Scientist: The surface our nanobody covers on the target, a STAS-like domain-containing protein from Pseudomonas, includes strands bearing hydrophobic and charged side chains, along with nearby helices and loops.

The target sequence is: MSIHIIRLADYTKFPSLRYKADGPSSGEQFRDDHIVPALNLHYQIIIDLNGVPGYPTSWIEEAFGGLVRVNKFKVNDLRARLLLDVADRLQEAEIWLHIEGADGDGSK

The starting nanobody is: QLQLVESGGGLVQAGGSMRLSCAASRNIATYTLGWHRQAPGKQRELVAKIIVTYTRYADSVKGRFTISRDNTKNTVYLQMNSLKVEDTAVYYCAATKFGGTPEYWGQGTQVTVSS

Folding the sequences together gives this model.
Amino acid sequence: MSIHIIRLADYTKFPSLRYKADGPSSGEQFRDDHIVPALNLHYQIIIDLNGVPGYPTSWIEEAFGGLVRVNKFKVNDLRARLLLDVADRLQEAEIWLHIEGADGDGSK
Amino acid sequence: QLQLVESGGGLVQAGGSMRLSCAASRNIATYTLGWHRQAPGKQRELVAKIIVTYTRYADSVKGRFTISRDNTKNTVYLQMNSLKVEDTAVYYCAATKFGGTPEYWGQGTQVTVSS
């Protein structure tokens, strides 16, 4: 089984904004430039979210909820394919709530 | 329901080695597995985690401790070398299913490092 690792801290120390149009290091840009291409090339990927001081809720929702809302990945497929390395387990759960919630309020 | 049972703890002299085992009641291939510890008067802290083959360690144990897993035995291990008195704690095995919760914990095993 081949596993690919994306390290957020390699791309930005200051994840900050939701959309590409808002400025650099947006959640939209990280999703489109790194997460989606990696999911298209690898069955499983690990996203290492350590090594940054934090990330706003809007950044998280766009980067991860956008996988379902914009890119149309299925939530159940992401559960098997998208693996998160975060220090705070509550933050991991929050990310998954955004992914699950992006499926049109219960569409799964 | 995943059940986790730790074993291998006990008393060891500083500089010694010890191997902890955590037996799972179900297949663990789709879980992130880890070891945590709680010393007296301290908060529980992550010691090591393993996501498939990717490992991460607390800075205080890096180079001394090794996490590994054997999916055919549904077991995760923590090899602890060059033990220090500061490693004295109750060690807990933990598992989180891929894709979020739920989280499962063992009851813990005591490791005591004497000077």
């Amino acid at each position: 089984m081949s596993i690919h690792i994306i390290r957020l801290a390699d791309y930005t120390k200051f994840p900050s904004l939701r959309y590409k149009a808002d400025g650099p290091s947006s959640g939209e840009q990280f999703r489109d430039d790194h997460i989606v291409p990696a999911l298209n090339l690898h069955y499983q990927i690990i996203i290492d979210l350590n090594g940054v001081p934090g990330y706003p809720t809007s950044w998280i929702e766009e980067a991860f909820g956008g996988l379902v809302r914009v890119n149309k990945f299925k939530v159940n497929d992401l559960r098997a394919r998208l693996l998160l390395d975060v220090a705070d387990r509550l933050q991991e759960a929050e990310i998954w709530l955004h992914i699950e919630g992006a499926d049109g309020d219960g569409s799964k | 329901q995943l059940q986790l049972v730790e074993s291998g703890g006990g008393l060891v002299q500083a500089g010694g080695s010890m191997r902890l085992s955590c037996a799972a009641s179900r297949n663990i291939a789709t879980y992130t597995l880890g070891w945590h510890r709680q010393a007296p008067g301290k908060q529980r802290e992550l010691v090591a985690k393993i996501i498939v083959t990717y490992t991460r360690y607390a800075d205080s144990v890096k180079g001394r401790f090794t996490i590994s897993r054997d999916n055919t035995k549904n077991t995760v291990y923590l090899q602890m070398n060059s033990l220090k008195v500061e490693d004295t704690a109750v060690y807990y095995c933990a598992a989180t299913k891929f894709g979020g919760t739920p989280e499962y914990w063992g009851q813990g095993t005591q490791v005591t490092v004497s000077s």

Numbering runs sequentially along each chain, without an antibody scheme. How should I read the comparisons?

Colleague: Each trial sets a substitution against the parent sequence, meaning the best design so far. The structures and outcomes are all predictions, with no measured affinities behind them.

Scientist: Binder Tyr54, in CDR2, rests against target Ile5, Ile46 and Asp85 and hydrogen-bonds to Asp48 and Asp85. Is Y54Q better, worse or a tie?

Colleague: Far worse, by prediction, and no reliable bound arrangement emerges. Glutamine can hydrogen-bond, but it probably cannot replace a flat ring against the target's isoleucines.

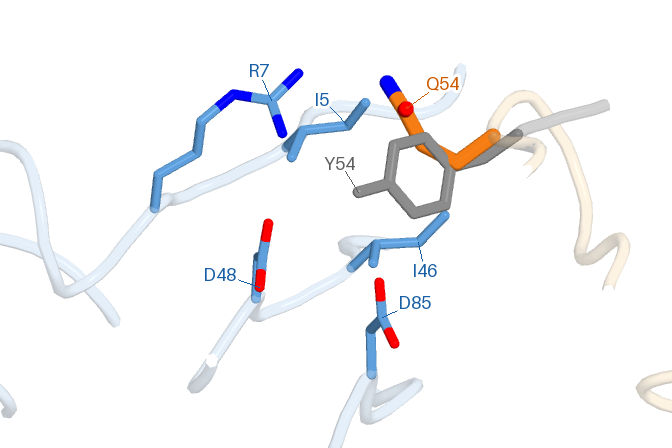
Y54Q laid onto the parent's pose, with the old side chain gray, the new one orange, and target Ile5, Arg7, Ile46, Asp48 and Asp85 blue. In every panel, a dashed line is a polar contact in that particular model; the text follows the consensus of the predictions, so the two can differ.

Scientist: Binder Ile51, also in CDR2, nestles against target Ile46, Leu83 and Asp85. Would I51L bind any differently?

Colleague: Yes, it is predicted to bind much more weakly, and its placement becomes uncertain. Leucine is similarly hydrophobic but branches farther from the backbone, so shape seems to matter on these strands.

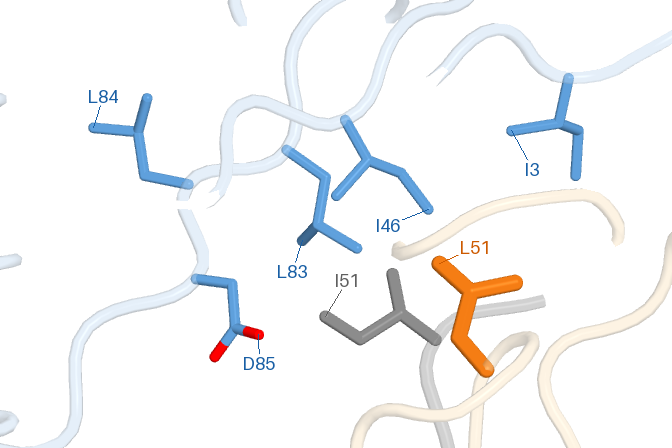
I51L with target Ile3, Ile46, Leu83, Leu84 and Asp85.

Scientist: Binder Arg56, in CDR2, lies against target Asp85 and forms a salt bridge with it. Does R56K help, hurt or make no difference?

Colleague: It hurts predicted binding badly, leaving no dependable complex. Lysine keeps the charge, which suggests that arginine's reach and broad hydrogen-bonding head also count.

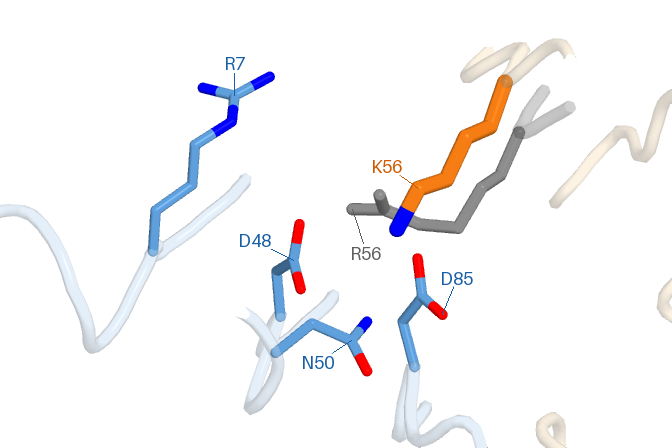
R56K with target Arg7, Asp48, Asn50 and Asp85.

Scientist: R56Y puts a ring in place of that same partner of target Asp85. Is it expected to keep, gain or lose binding?

Colleague: It is likely to lose a great deal, with no convincing docked structure. Tyrosine offers bulk and a hydroxyl, but these presumably cannot make up for the salt bridge.

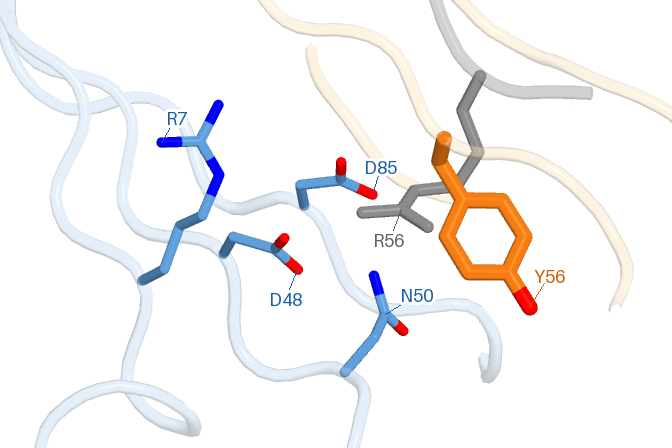
R56Y with target Arg7, Asp48, Asn50 and Asp85.

Scientist: Back at binder Tyr54, which spans the target's isoleucines and aspartates, does Y54L make a better binder?

Colleague: No, a far worse one in the predictions, with no settled position. Leucine might suit the isoleucines, but it is not flat and its side chain cannot hydrogen-bond to the aspartates.

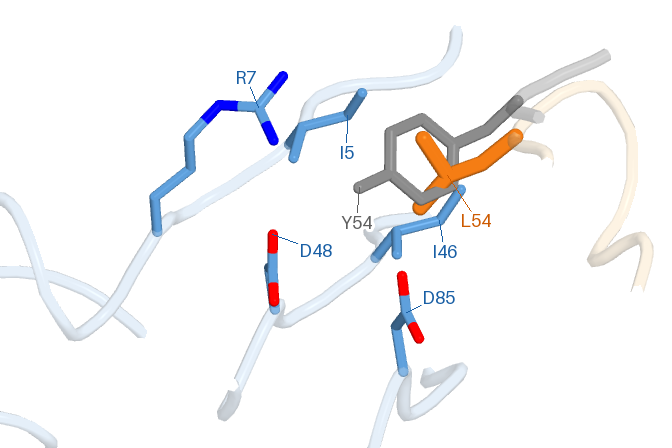
Y54L with target Ile5, Arg7, Ile46, Asp48 and Asp85.

Scientist: Binder Gly99, in CDR3, only grazes Arg79 and Trp96 on the target's helices. Would you call G99Y better, worse or a tie?

Colleague: Worse, as computed. The tyrosine leans on target Trp96, so the contacts alone don't explain the loss. The loop may need glycine's backbone freedom here.

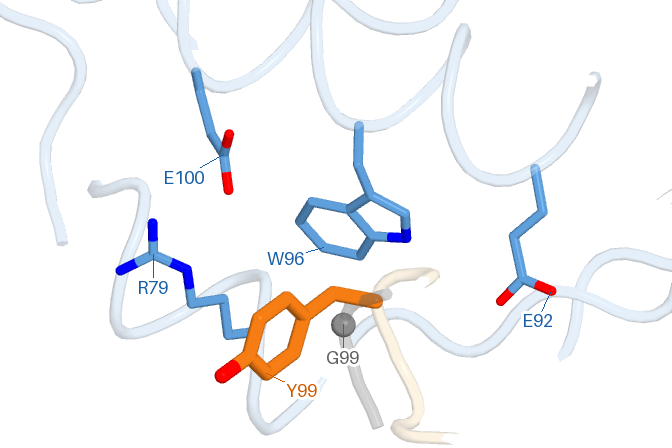
G99Y with target Arg79, Glu92, Trp96 and Glu100.

Scientist: R56V replaces the binder arginine paired with target Asp85 by valine. Would binding change?

Colleague: Yes, it is expected to be much weaker, and the complex is too uncertain to interpret. A short, uncharged side chain probably leaves that aspartate short of a partner.

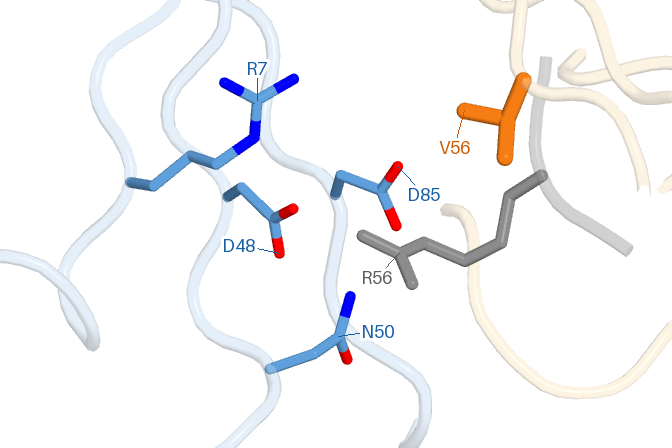
R56V with target Arg7, Asp48, Asn50 and Asp85.

Scientist: Y54G removes the binder side chain touching target Ile5, Ile46, Asp48 and Asp85. Is that helpful, harmful or neutral?

Colleague: Harmful to predicted binding. Gly54 makes no stable contact, and the nanobody shifts. Binder Lys49 gives up its salt bridge to target Asp85 and its hydrogen bond to the Val86 backbone, pairing with target Glu92 instead. Binder Ile51 leaves target Ile46, while binder Leu46 meets target Arg89 and binder Phe98 meets target Gln44. The ring apparently helps hold CDR2 in register.

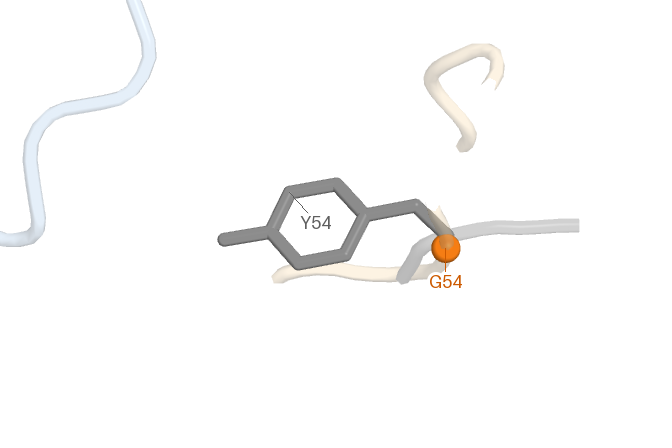
Y54G with the old binder laid onto the new pose and no target residue near enough to draw.

Scientist: Binder Phe98, in CDR3, sits on target Leu83. Should we expect F98D to keep, gain or lose binding?

Colleague: Expect a large loss, with no trustworthy bound structure. The likely cost is exchanging a hydrophobic contact for a charge that prefers water.

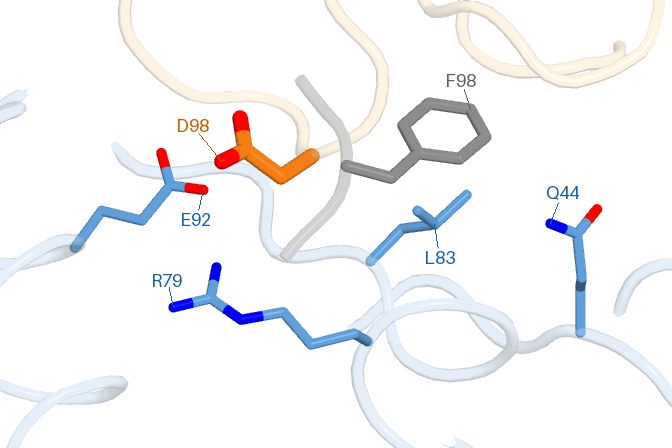
F98D with target Gln44, Arg79, Leu83 and Glu92.

Scientist: Y54H changes the binder ring that covers target Ile5 and Ile46 and bonds to Asp48 and Asp85. Does it make a better binder?

Colleague: Yes, a far better one by prediction, and it becomes the parent sequence. His54 retains the isoleucine contacts and the hydrogen bond to target Asp85, though not the one to Asp48. Binder Arg56 now also touches target Asn50. A compact polar ring may preserve the packing while leaving that arginine more room.

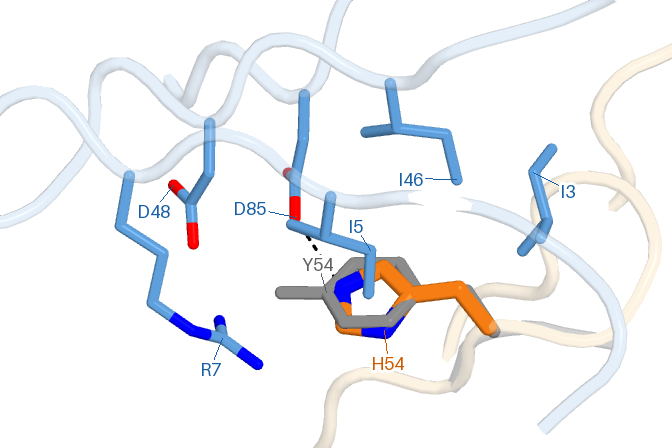
Y54H with target Ile3, Ile5, Arg7, Ile46, Asp48 and Asp85.

Scientist: Binder Glu103, in CDR3, lies along target Arg89 in a salt bridge. Against the new parent sequence, is E103Q better, worse or a tie?

Colleague: A predicted tie, so Glu103 stays. Glutamine still lies against target Arg89 and hydrogen-bonds to it, suggesting that a neutral polar contact is enough.

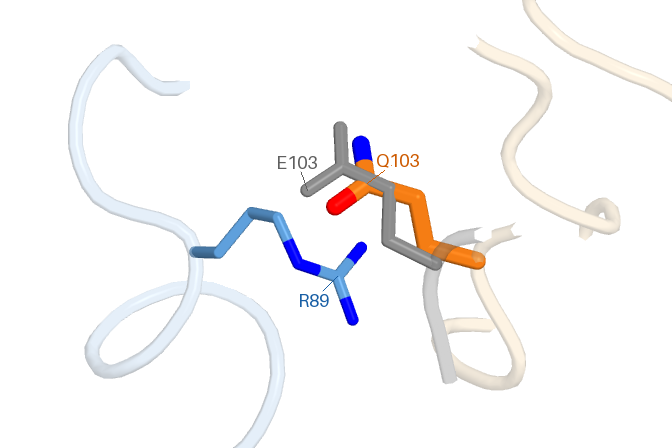
E103Q with target Arg89.

Scientist: Binder Ile51 contacts target Ile46, Leu83 and Asp85. Would I51Y alter binding?

Colleague: Yes, modelled binding is far weaker, with no clear placement. Tyrosine is probably too bulky for a space that seems matched to isoleucine.

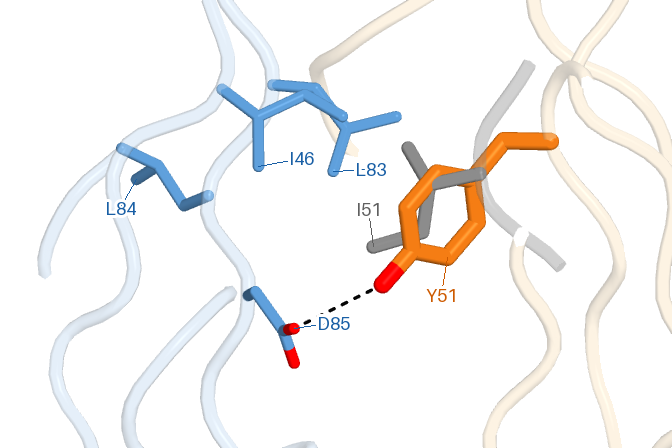
I51Y with target Ile46, Leu83, Leu84 and Asp85.

Scientist: In this parent sequence, binder Arg56 forms salt bridges with target Asp48 and Asp85, touches Asn50, and sits near the like charge of target Arg7. Does R56L help, hurt or do neither?

Colleague: It hurts severely in the predictions, and no reliable complex results. Any relief from repulsion by target Arg7 appears outweighed by losing the salt bridges.

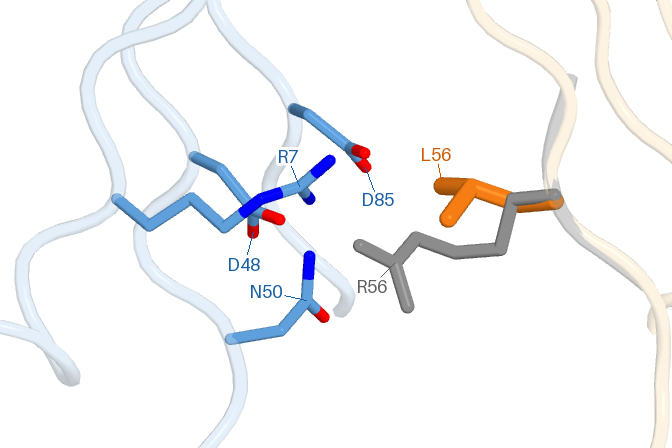
R56L laid onto the parent's pose, with target Arg7, Asp48, Asn50 and Asp85.

Scientist: With binder His54 present, R56Y again removes the arginine bridging those target aspartates. Is the expectation to keep, gain or lose binding?

Colleague: It is likely to lose heavily, and its position is again unresolved. The need for arginine seems to hold with either ring at binder position 54.

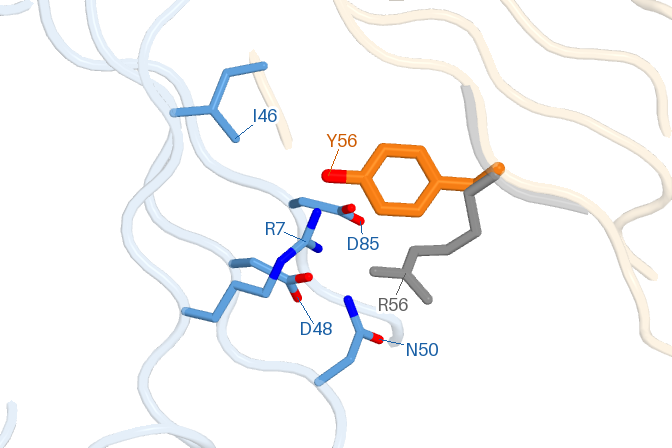
R56Y laid onto the parent's pose, with target Arg7, Ile46, Asp48, Asn50 and Asp85.

Scientist: Binder Gly99 still only brushes target Arg79 and Trp96. Does G99I improve the binder?

Colleague: No, it is computed to be far worse. Ile99 contacts target Arg89, Glu92, Ala93 and Trp96, but binder Phe98 moves from target Leu83 to Arg79. A side chain here may distort the loop, costing more than the added contacts return.

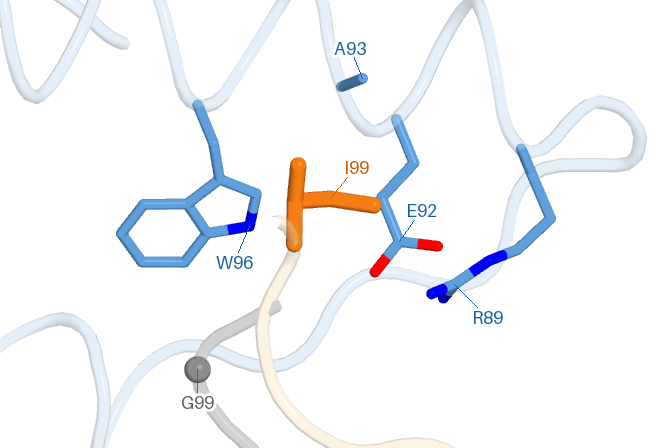
G99I with the old binder laid onto the new pose, beside target Arg89, Glu92, Ala93 and Trp96.

Scientist: Next along CDR3, binder Gly100 has only glancing contact with target Trp96. Is G100A better, worse or a tie?

Colleague: A tie, as predicted, and it is not carried forward. Ala100 skims target Arg89, and binder Thr101 gains a backbone hydrogen bond to that arginine. The methyl group seems tolerated but adds little.

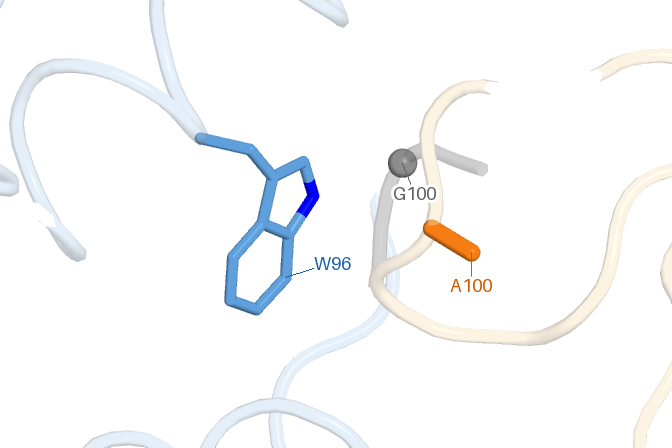
G100A with target Trp96.

Scientist: Would G100Y, replacing that same glycine at the edge of target Trp96, bind any differently?

Colleague: Yes, more strongly by prediction, so it is kept. Tyr100 lies against target Arg79 and hydrogen-bonds to it. Binder Thr96 gains a hydrogen bond to target Arg89, and binder Thr101 meets target Ala93. Tyrosine plausibly reaches a partner that alanine cannot, helping seat CDR3 on the helices.

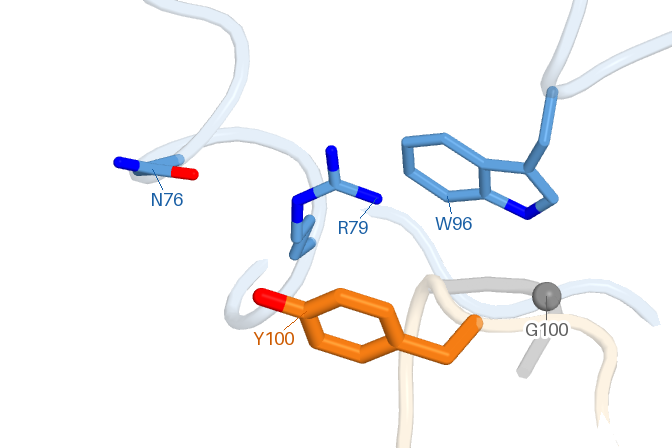
G100Y with target Asn76, Arg79 and Trp96.

Scientist: Which design ranks best overall?

Colleague: The one carrying Y54H and G100Y, which has a confidently modelled interface and is predicted to bind far better than the start.

Its sequence is: QLQLVESGGGLVQAGGSMRLSCAASRNIATYTLGWHRQAPGKQRELVAKIIVTHTRYADSVKGRFTISRDNTKNTVYLQMNSLKVEDTAVYYCAATKFGYTPEYWGQGTQVTVSS

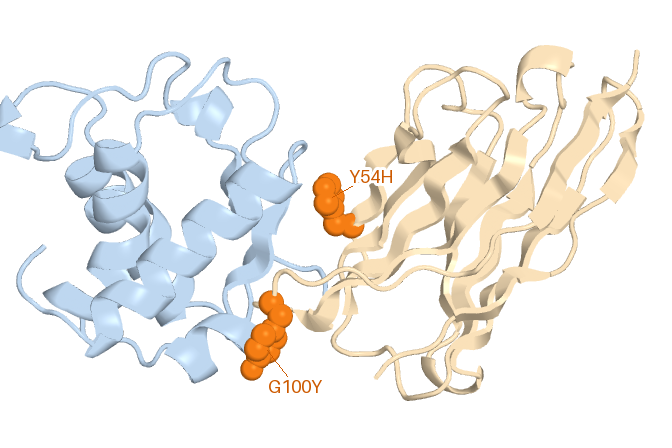
The whole final complex, with the target pale blue, the binder pale orange, and the side chains from Y54H and G100Y as orange spheres.

Scientist: What does this target want from a binder?

Colleague: On the strands, the predictions favor a closely fitted CDR2 around target Asp85. That means isoleucine at binder position 51 against target Ile46 and Leu83, a small polar ring at binder position 54, and arginine at 56 to pair with the target's aspartates. Binder Lys49 also pairs with target Asp85, though no trial substitutes it.

In CDR3, they favor binder Phe98 on target Leu83, glycine at 99, and tyrosine at 100 to engage target Arg79. Binder position 103 serves target Arg89 about equally with glutamate or glutamine.

They disfavor replacing binder Ile51 or Arg56 even conservatively, removing the ring at 54, putting aspartate at 98, or adding bulk at 99, even when that bulk touches more of the target.